User: What is the target?

Model: A RICIN domain-containing protein from Clostridium, or possibly just one domain of it.

User: Here it is, with a 63-residue minibinder.

Target: MKKLLTSFILLTSFIFGGVSTQAFATEQIQSTNAYCIQSKHSGKVFDVMHASTDNYVSVIQFDPNGNDNQKFEIIPANEEFGYYYIQAKHSGKYLTITSTNNLTPIVQMQSLETPTEKDCQKFKLISVPGNNEYYYIQAKHSGKYLTILGESMDSTIPIVQYYFTGRDSQMFRFTSN

Starting binder: MLPPEREAAALRAEGLRALLRRFPGKPTEDFADIAYMRWSPDDYLVWFLNDRGRWEPLPFRRE

In silico complex, binder last:
């Protein structure tokens, strides 16, 4: 059972079976505000490359710059409790994992139509145990985790899915800028 | 296979072929871990682990 503090950004979660639940994250993220998704490892944020509005455009880490191609709405998947769509503000397109292979890059895509296709656009937000500020982001389609390639500190490095490591390159926070 | 998965498989295969052309003496198994990305509409990068264990990009174009 969860407990909420009104008037606060609640970063805590009720741990059930050792895994933090989406219910606490959902209430803190469900605002109409768009968020930057910031890496704990590098301090850089998700960036849709070149602010392009095309399908299949890569998502990279980049220095925060305040532009809408670095801002995302975190939208509960009403049809499936526990999952979210992540929608880029500048394009209205959705973060998408296009295969189950390790190291598959994240791209933006238009909303996909069938339930099976929509799984490629669904993510679970898992609170990092012992750190209320950060989350692992797990792709539903593959069960893999969003990761900064090679634990790089550099800009223009692709965001990929990868096997769970629990390292800072898999930890992200949602910032209101 | 879903259409996005077909595209991903094609891009991965094209990136791998670019690596094998660039490094013709290396077996396919040396590139088991690769990550491709779209740099621009016509230009892509394939990221691979080099001989020093560091991620390095190689440019390629769609076939």

Where do they meet?

Model: Mostly on the target's loops. The binder's N-terminus and first helix lie by target Tyr56, Thr98, Thr116, Glu117 and His141. Its strands cover target Met49, Leu103, Leu149, Pro158 and the stretch from Asp54 to Ser58. All structures and outcomes here come from computation, not experiment.

User: Binder Met37 packs on target Met49 and Pro158. Trp39, on the same first strand, touches target Met49 and Thr156, with a backbone hydrogen bond to His50. Classify Met37Ala plus Trp39Phe as predicted to enhance, reduce or preserve affinity.

Model: Predicted affinity falls sharply, with no reliable bound structure. Both mutations probably remove hydrophobic cover from target Met49, but this mutant cannot separate their effects. The starting binder remains the working design.

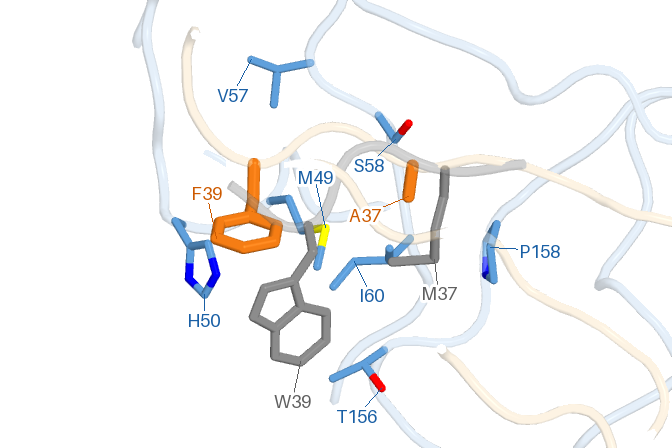
Met37Ala and Trp39Phe near target Met49, Thr156 and Pro158, with old side chains gray, new ones orange and target residues blue. Each close-up shows one of several predicted models, with close polar atoms joined by dashes; some don't hold up in repeat predictions, and the text doesn't count them.

User: Glu5, in the binder's first helix, hydrogen-bonds to target His141 and, backbone to backbone, to Thr98. Should Glu5Tyr bind worse than the working design?

Model: Yes, it is predicted to. Tyrosine still bonds to target His141 and reaches Cys120, and binder Ala35 and Tyr36 gain contacts. However, the Thr98 backbone bond goes, and binder Leu2 leaves target Glu117. The bulky ring may displace the N-terminus.

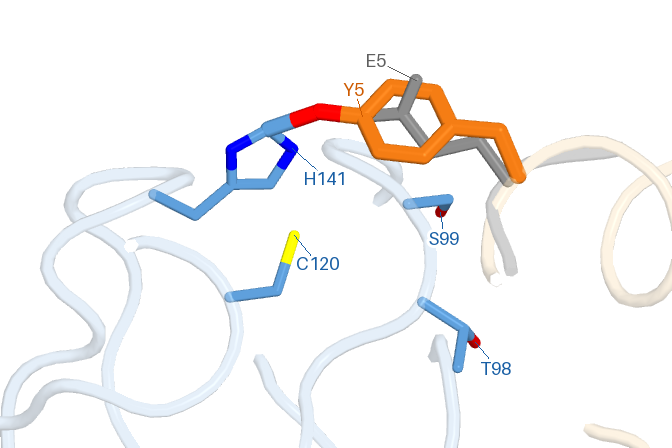
Glu5Tyr with target Thr98, Cys120 and His141.

User: Trp55, on the binder's third strand, rests against target Leu103, Leu149 and Gly150. With Trp55Tyr, would the complex be more or less stable?

Model: Less stable, in the prediction. Tyrosine keeps Leu149 and Gly150 but misses Leu103, suggesting that it takes tryptophan's broad double ring to span both leucines.

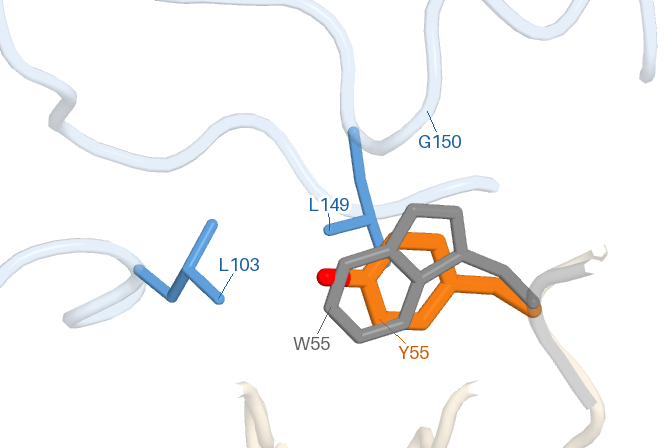
Trp55Tyr with target Leu103, Leu149 and Gly150.

User: Back to binder Trp39, against target Met49, His50 and Thr156. Would Trp39Phe alone bind weaker or stronger?

Model: Weaker, as modelled, though less drastically than the double mutant. Phenylalanine retains Met49 and the His50 bond but loses Thr156. The smaller ring probably covers this surface less fully.

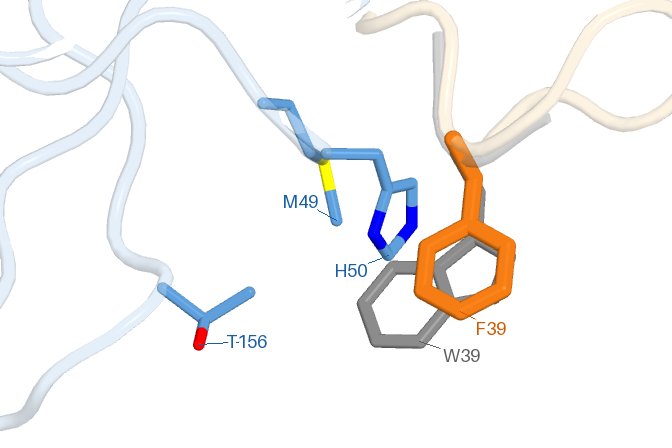
Trp39Phe with target Met49, His50 and Thr156.

User: And binder Met37, against target Met49 and Pro158? With Met37Ala alone, is binding tightened or loosened?

Model: Greatly loosened, by the look of the prediction, which yields no dependable complex. This mutation is enough to account for the double mutant's result. Alanine's methyl group likely leaves a gap where methionine fits between two nonpolar side chains.

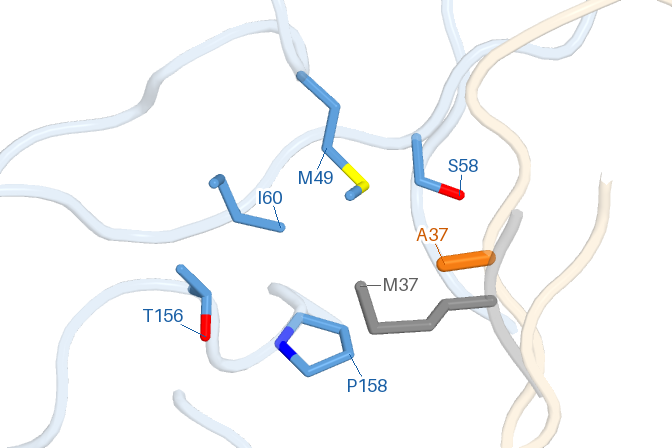
Met37Ala with target Met49, Ile60 and Pro158.

User: Trp47, on the binder's second strand, contacts target Leu149, Ile157 and Pro158. How would you classify Trp47Thr?

Model: Strongly affinity-reducing, by prediction, and the binder finds no convincing placement. Threonine is presumably too small and polar to cover that hydrophobic patch.

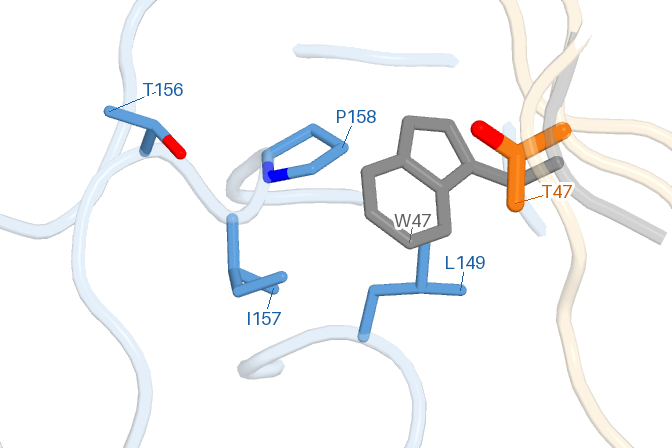
Trp47Thr with target Leu149, Ile157 and Pro158.

User: Ala8, in the binder's first helix, sits against target Thr98. Should Ala8Pro bind worse than the working design?

Model: Yes, far worse is expected, with no trustworthy binding arrangement. Proline lacks the backbone NH needed for helical hydrogen bonding, so it may distort the helix where it meets the target.

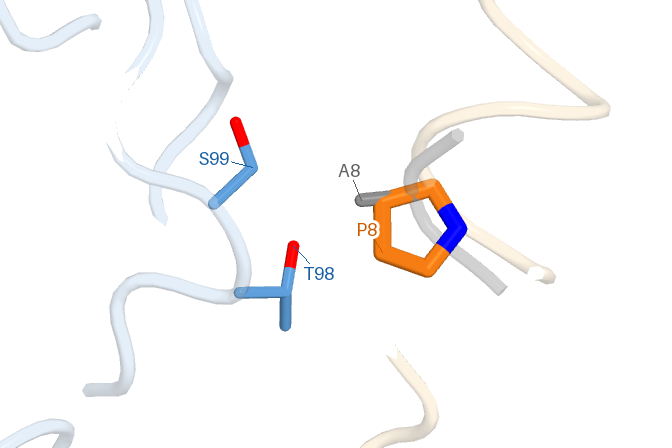
Ala8Pro with target Thr98 and Ser99.

User: Tyr36, on the binder's first strand, lies on target Pro105, and Trp47 on target Leu149, Ile157 and Pro158. Would Tyr36Trp with Trp47Tyr make the complex more or less stable?

Model: The computed complex is less stable. Trp36 adds target Val107 to its Pro105 contact, while Tyr47 keeps Leu149 and Pro158 but loses Ile157. Reduced coverage at 47 would fit the threonine result, though either mutation could be responsible.

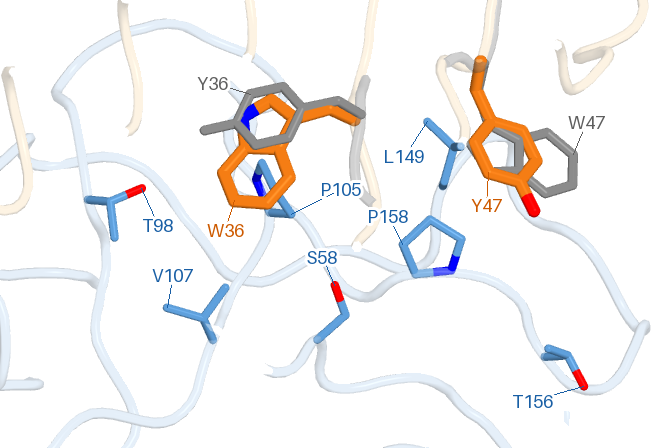
Tyr36Trp and Trp47Tyr with target Pro105, Val107, Leu149 and Pro158.

User: Next, binder Tyr36 again, on target Pro105, along with Arg38 on the same strand. Arg38 forms a salt bridge with target Asp54, bonds to Asn55's backbone, touches Val57 and uses its own backbone to bond to Ser58. Would Tyr36Arg plus Arg38Met bind weaker or stronger?

Model: Much weaker, most likely, as no credible complex is predicted. Position 36 gains a charge beside nonpolar Pro105, and 38 loses its polar side chain. Either or both might be costly.

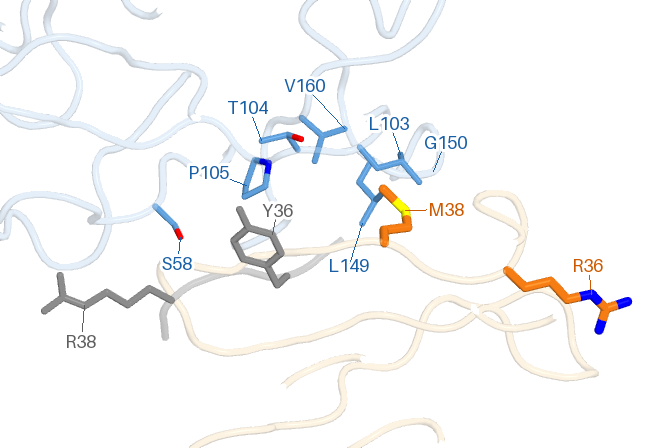
Tyr36Arg and Arg38Met laid onto the earlier design's pose, with target Ser58, Leu103 and Pro105.

User: Pro4, in the binder's first helix, touches target Thr98. Glu29, in a binder loop, has no lasting target contact. With Pro4Val and Glu29Ala, is binding tightened or loosened?

Model: Greatly tightened in the prediction, so this becomes the working design. Val4 still touches Thr98, Ala29 makes no regular contact, and binder Trp55 loses target Gly150. These contacts don't explain the gain, and neither mutation can be credited alone.

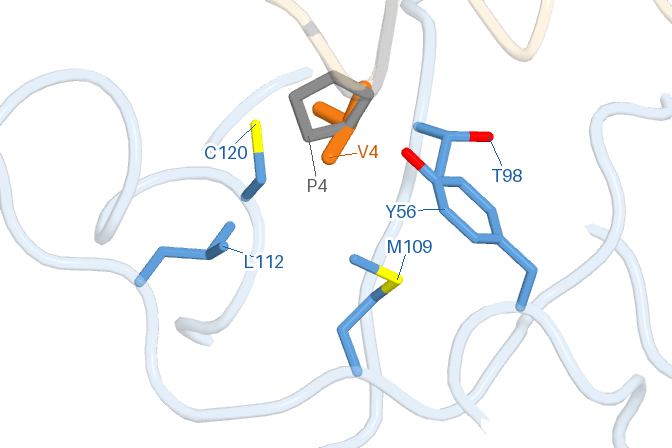
Pro4Val with target Tyr56, Thr98 and Leu112.

User: Binder Tyr36 still lies on target Pro105. How would you classify Tyr36Leu?

Model: Affinity-enhancing, by prediction, so it joins Pro4Val and Glu29Ala in the working design. Leucine only grazes Pro105, so added contact is not the explanation. Perhaps a smaller nonpolar side chain lets the strand settle more comfortably.

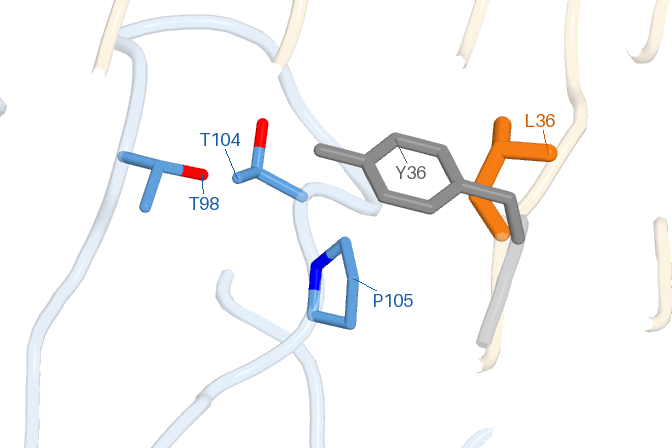
Tyr36Leu with target Thr98, Thr104 and Pro105.

User: Leu2, in the binder's N-terminal loop, leans on target Thr116 and Glu117. Should Leu2Thr bind worse than the working design?

Model: Yes, far worse, as modelled. Threonine keeps Glu117 but loses Thr116, and a new contact between binder Val4 and target Leu112 doesn't compensate. Leucine's longer nonpolar side chain probably secures this end against the target's helix.

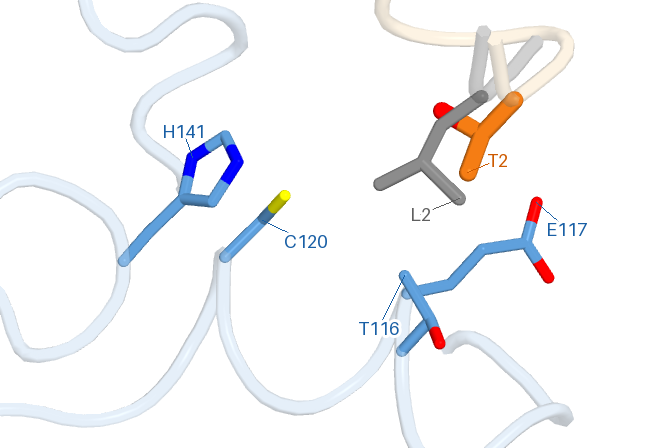
Leu2Thr with target Thr116, Glu117 and His141.

User: Binder Arg38 has its salt bridge to target Asp54, plus contacts with Asn55, Val57 and Ser58. Would Arg38Asn make the complex more or less stable?

Model: About equally stable, in the prediction, and it is not adopted. Asn38 gives up the salt bridge but bonds to target Tyr56's backbone and adds bonds to Ser58. Binder Trp39 loses target His50 and Thr156. The new bonds may offset these losses, so neither the charge pair nor those two Trp39 contacts looks indispensable.

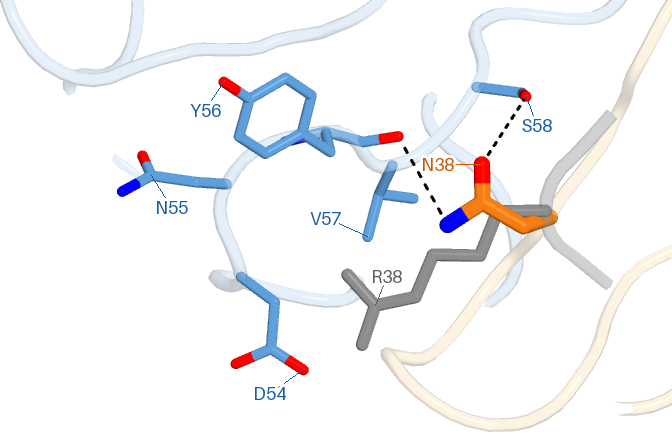
Arg38Asn with target Asp54, Tyr56 and Ser58.

User: In the working design, binder Glu5 bonds only to target His141, while Arg38 engages target Asp54, Asn55, Val57 and Ser58. Would Glu5His plus Arg38Tyr bind weaker or stronger?

Model: Much weaker, the prediction says. His5 keeps the His141 bond and adds packing on target Thr98, Ser99, Cys120 and His141. Tyr38 lies on target Tyr56, Val57 and Val107 and bonds to Ser58 through its backbone, without the salt bridge. Binder Trp39 loses target His50 and Thr156, and binder Leu2 loses target Glu117, as with Glu5Tyr. A ring at 5 may again displace the N-terminus, but the two effects cannot be separated.

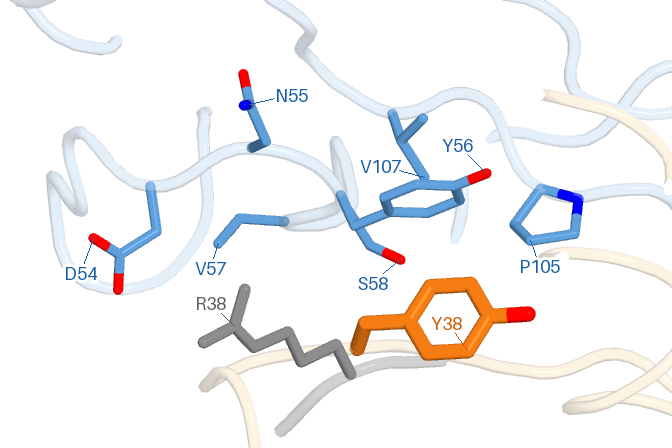
Arg38Tyr with target Asp54, Tyr56, Val57 and Val107.

User: Binder Ala8 touches target Thr98. With Ala8Gln, is binding tightened or loosened?

Model: Seemingly neither, as computed, so alanine stays. Glutamine hydrogen-bonds to Thr98 and reaches target Thr104. Binder Val4 and Arg38 gain target Tyr56, and Arg38 adds a backbone bond to Ser58 while losing Asp54, Asn55 and Val57. The changes may cancel out. Since a larger residue fits, proline's problem was probably its backbone.

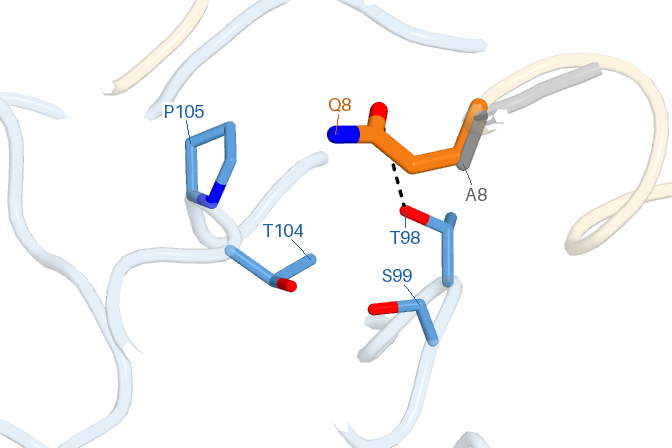
Ala8Gln with target Thr98, Thr104 and Pro105.

User: Glu7, in the binder's first helix, rests on target Tyr56, and Ala35, on its first strand, on target Leu149. How would you classify Glu7Ser with Ala35Arg?

Model: Strongly affinity-reducing, by prediction, with no well-defined complex. Arginine may crowd Leu149 and put a charge on a hydrophobic surface, while serine may fall short of Tyr56. Neither effect is isolated.

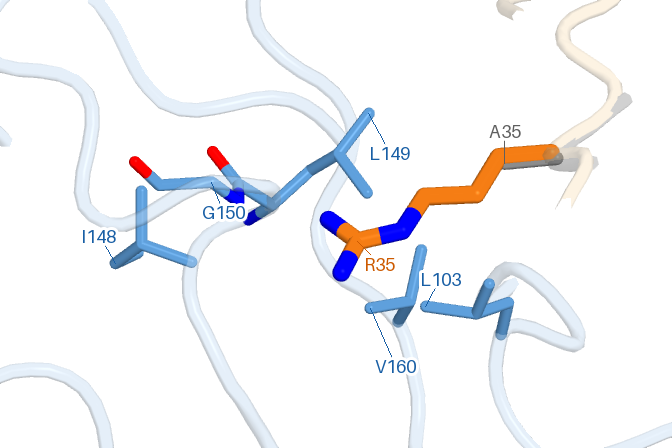
Ala35Arg laid onto the earlier design's pose, with target Leu103, Leu149 and Val160.

User: Binder Glu5 hydrogen-bonds to target His141. Should Glu5Ile bind worse than the working design?

Model: Yes, far worse is predicted, and no reliable placement emerges. Isoleucine's side chain cannot make that bond. Tyrosine keeps it and still loses ground, so glutamate probably suits this spot by being both polar and slender.

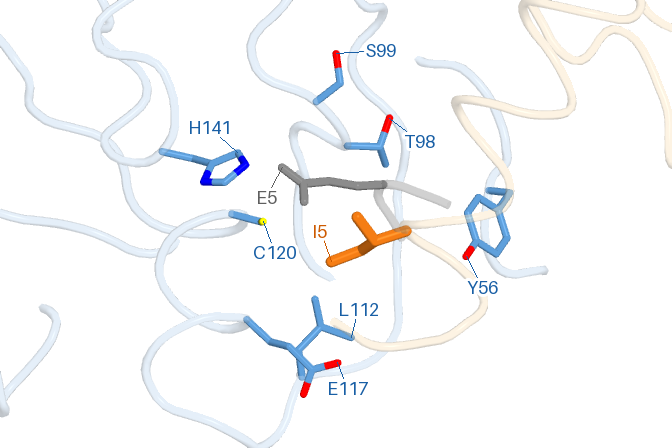
Glu5Ile laid onto the earlier design's pose, with target Thr98, Cys120 and His141.

User: Which design is best overall?

Model: The one carrying Pro4Val, Glu29Ala and Tyr36Leu. It has a confidently modelled interface and is predicted to bind far better than the starting binder.

Its sequence: MLPVEREAAALRAEGLRALLRRFPGKPTADFADIALMRWSPDDYLVWFLNDRGRWEPLPFRRE

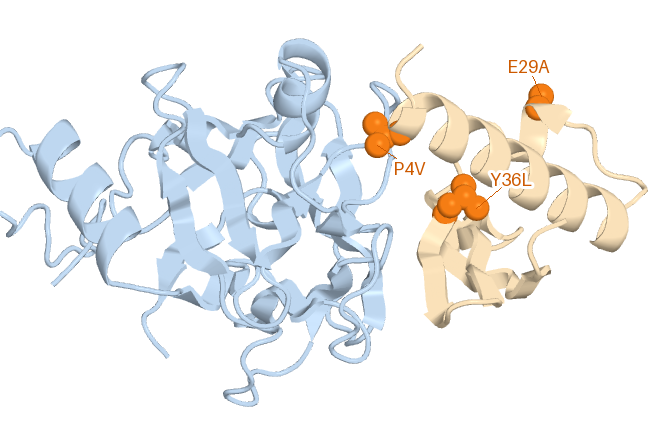
The whole final complex, with the target pale blue, the binder pale orange and side chains that differ from the start as orange spheres.

User: What does this target want from a binder?

Model: The predictions favor broad hydrophobic cover from the binder's strands: Met37 against target Met49 and Pro158, Trp47 over Leu149, Ile157 and Pro158, Trp39 on Met49, and Trp55 across Leu103 and Leu149. At the N-terminus, they favor Leu2 against target Thr116 and Glu117, and slender, polar Glu5 bonding to His141.

Leucine is preferred to tyrosine at binder position 36, and Val4 and Ala29 are supported as a pair. Position 38 accepts arginine or asparagine, both able to bond to the target's backbone, and position 8 accepts alanine or glutamine.

The predictions argue against shrinking Leu2, Met37 or those three tryptophans, against proline at 8, and against rings or isoleucine at 5. Arginine at 35 or 36 also looks risky, though each appears only alongside another mutation.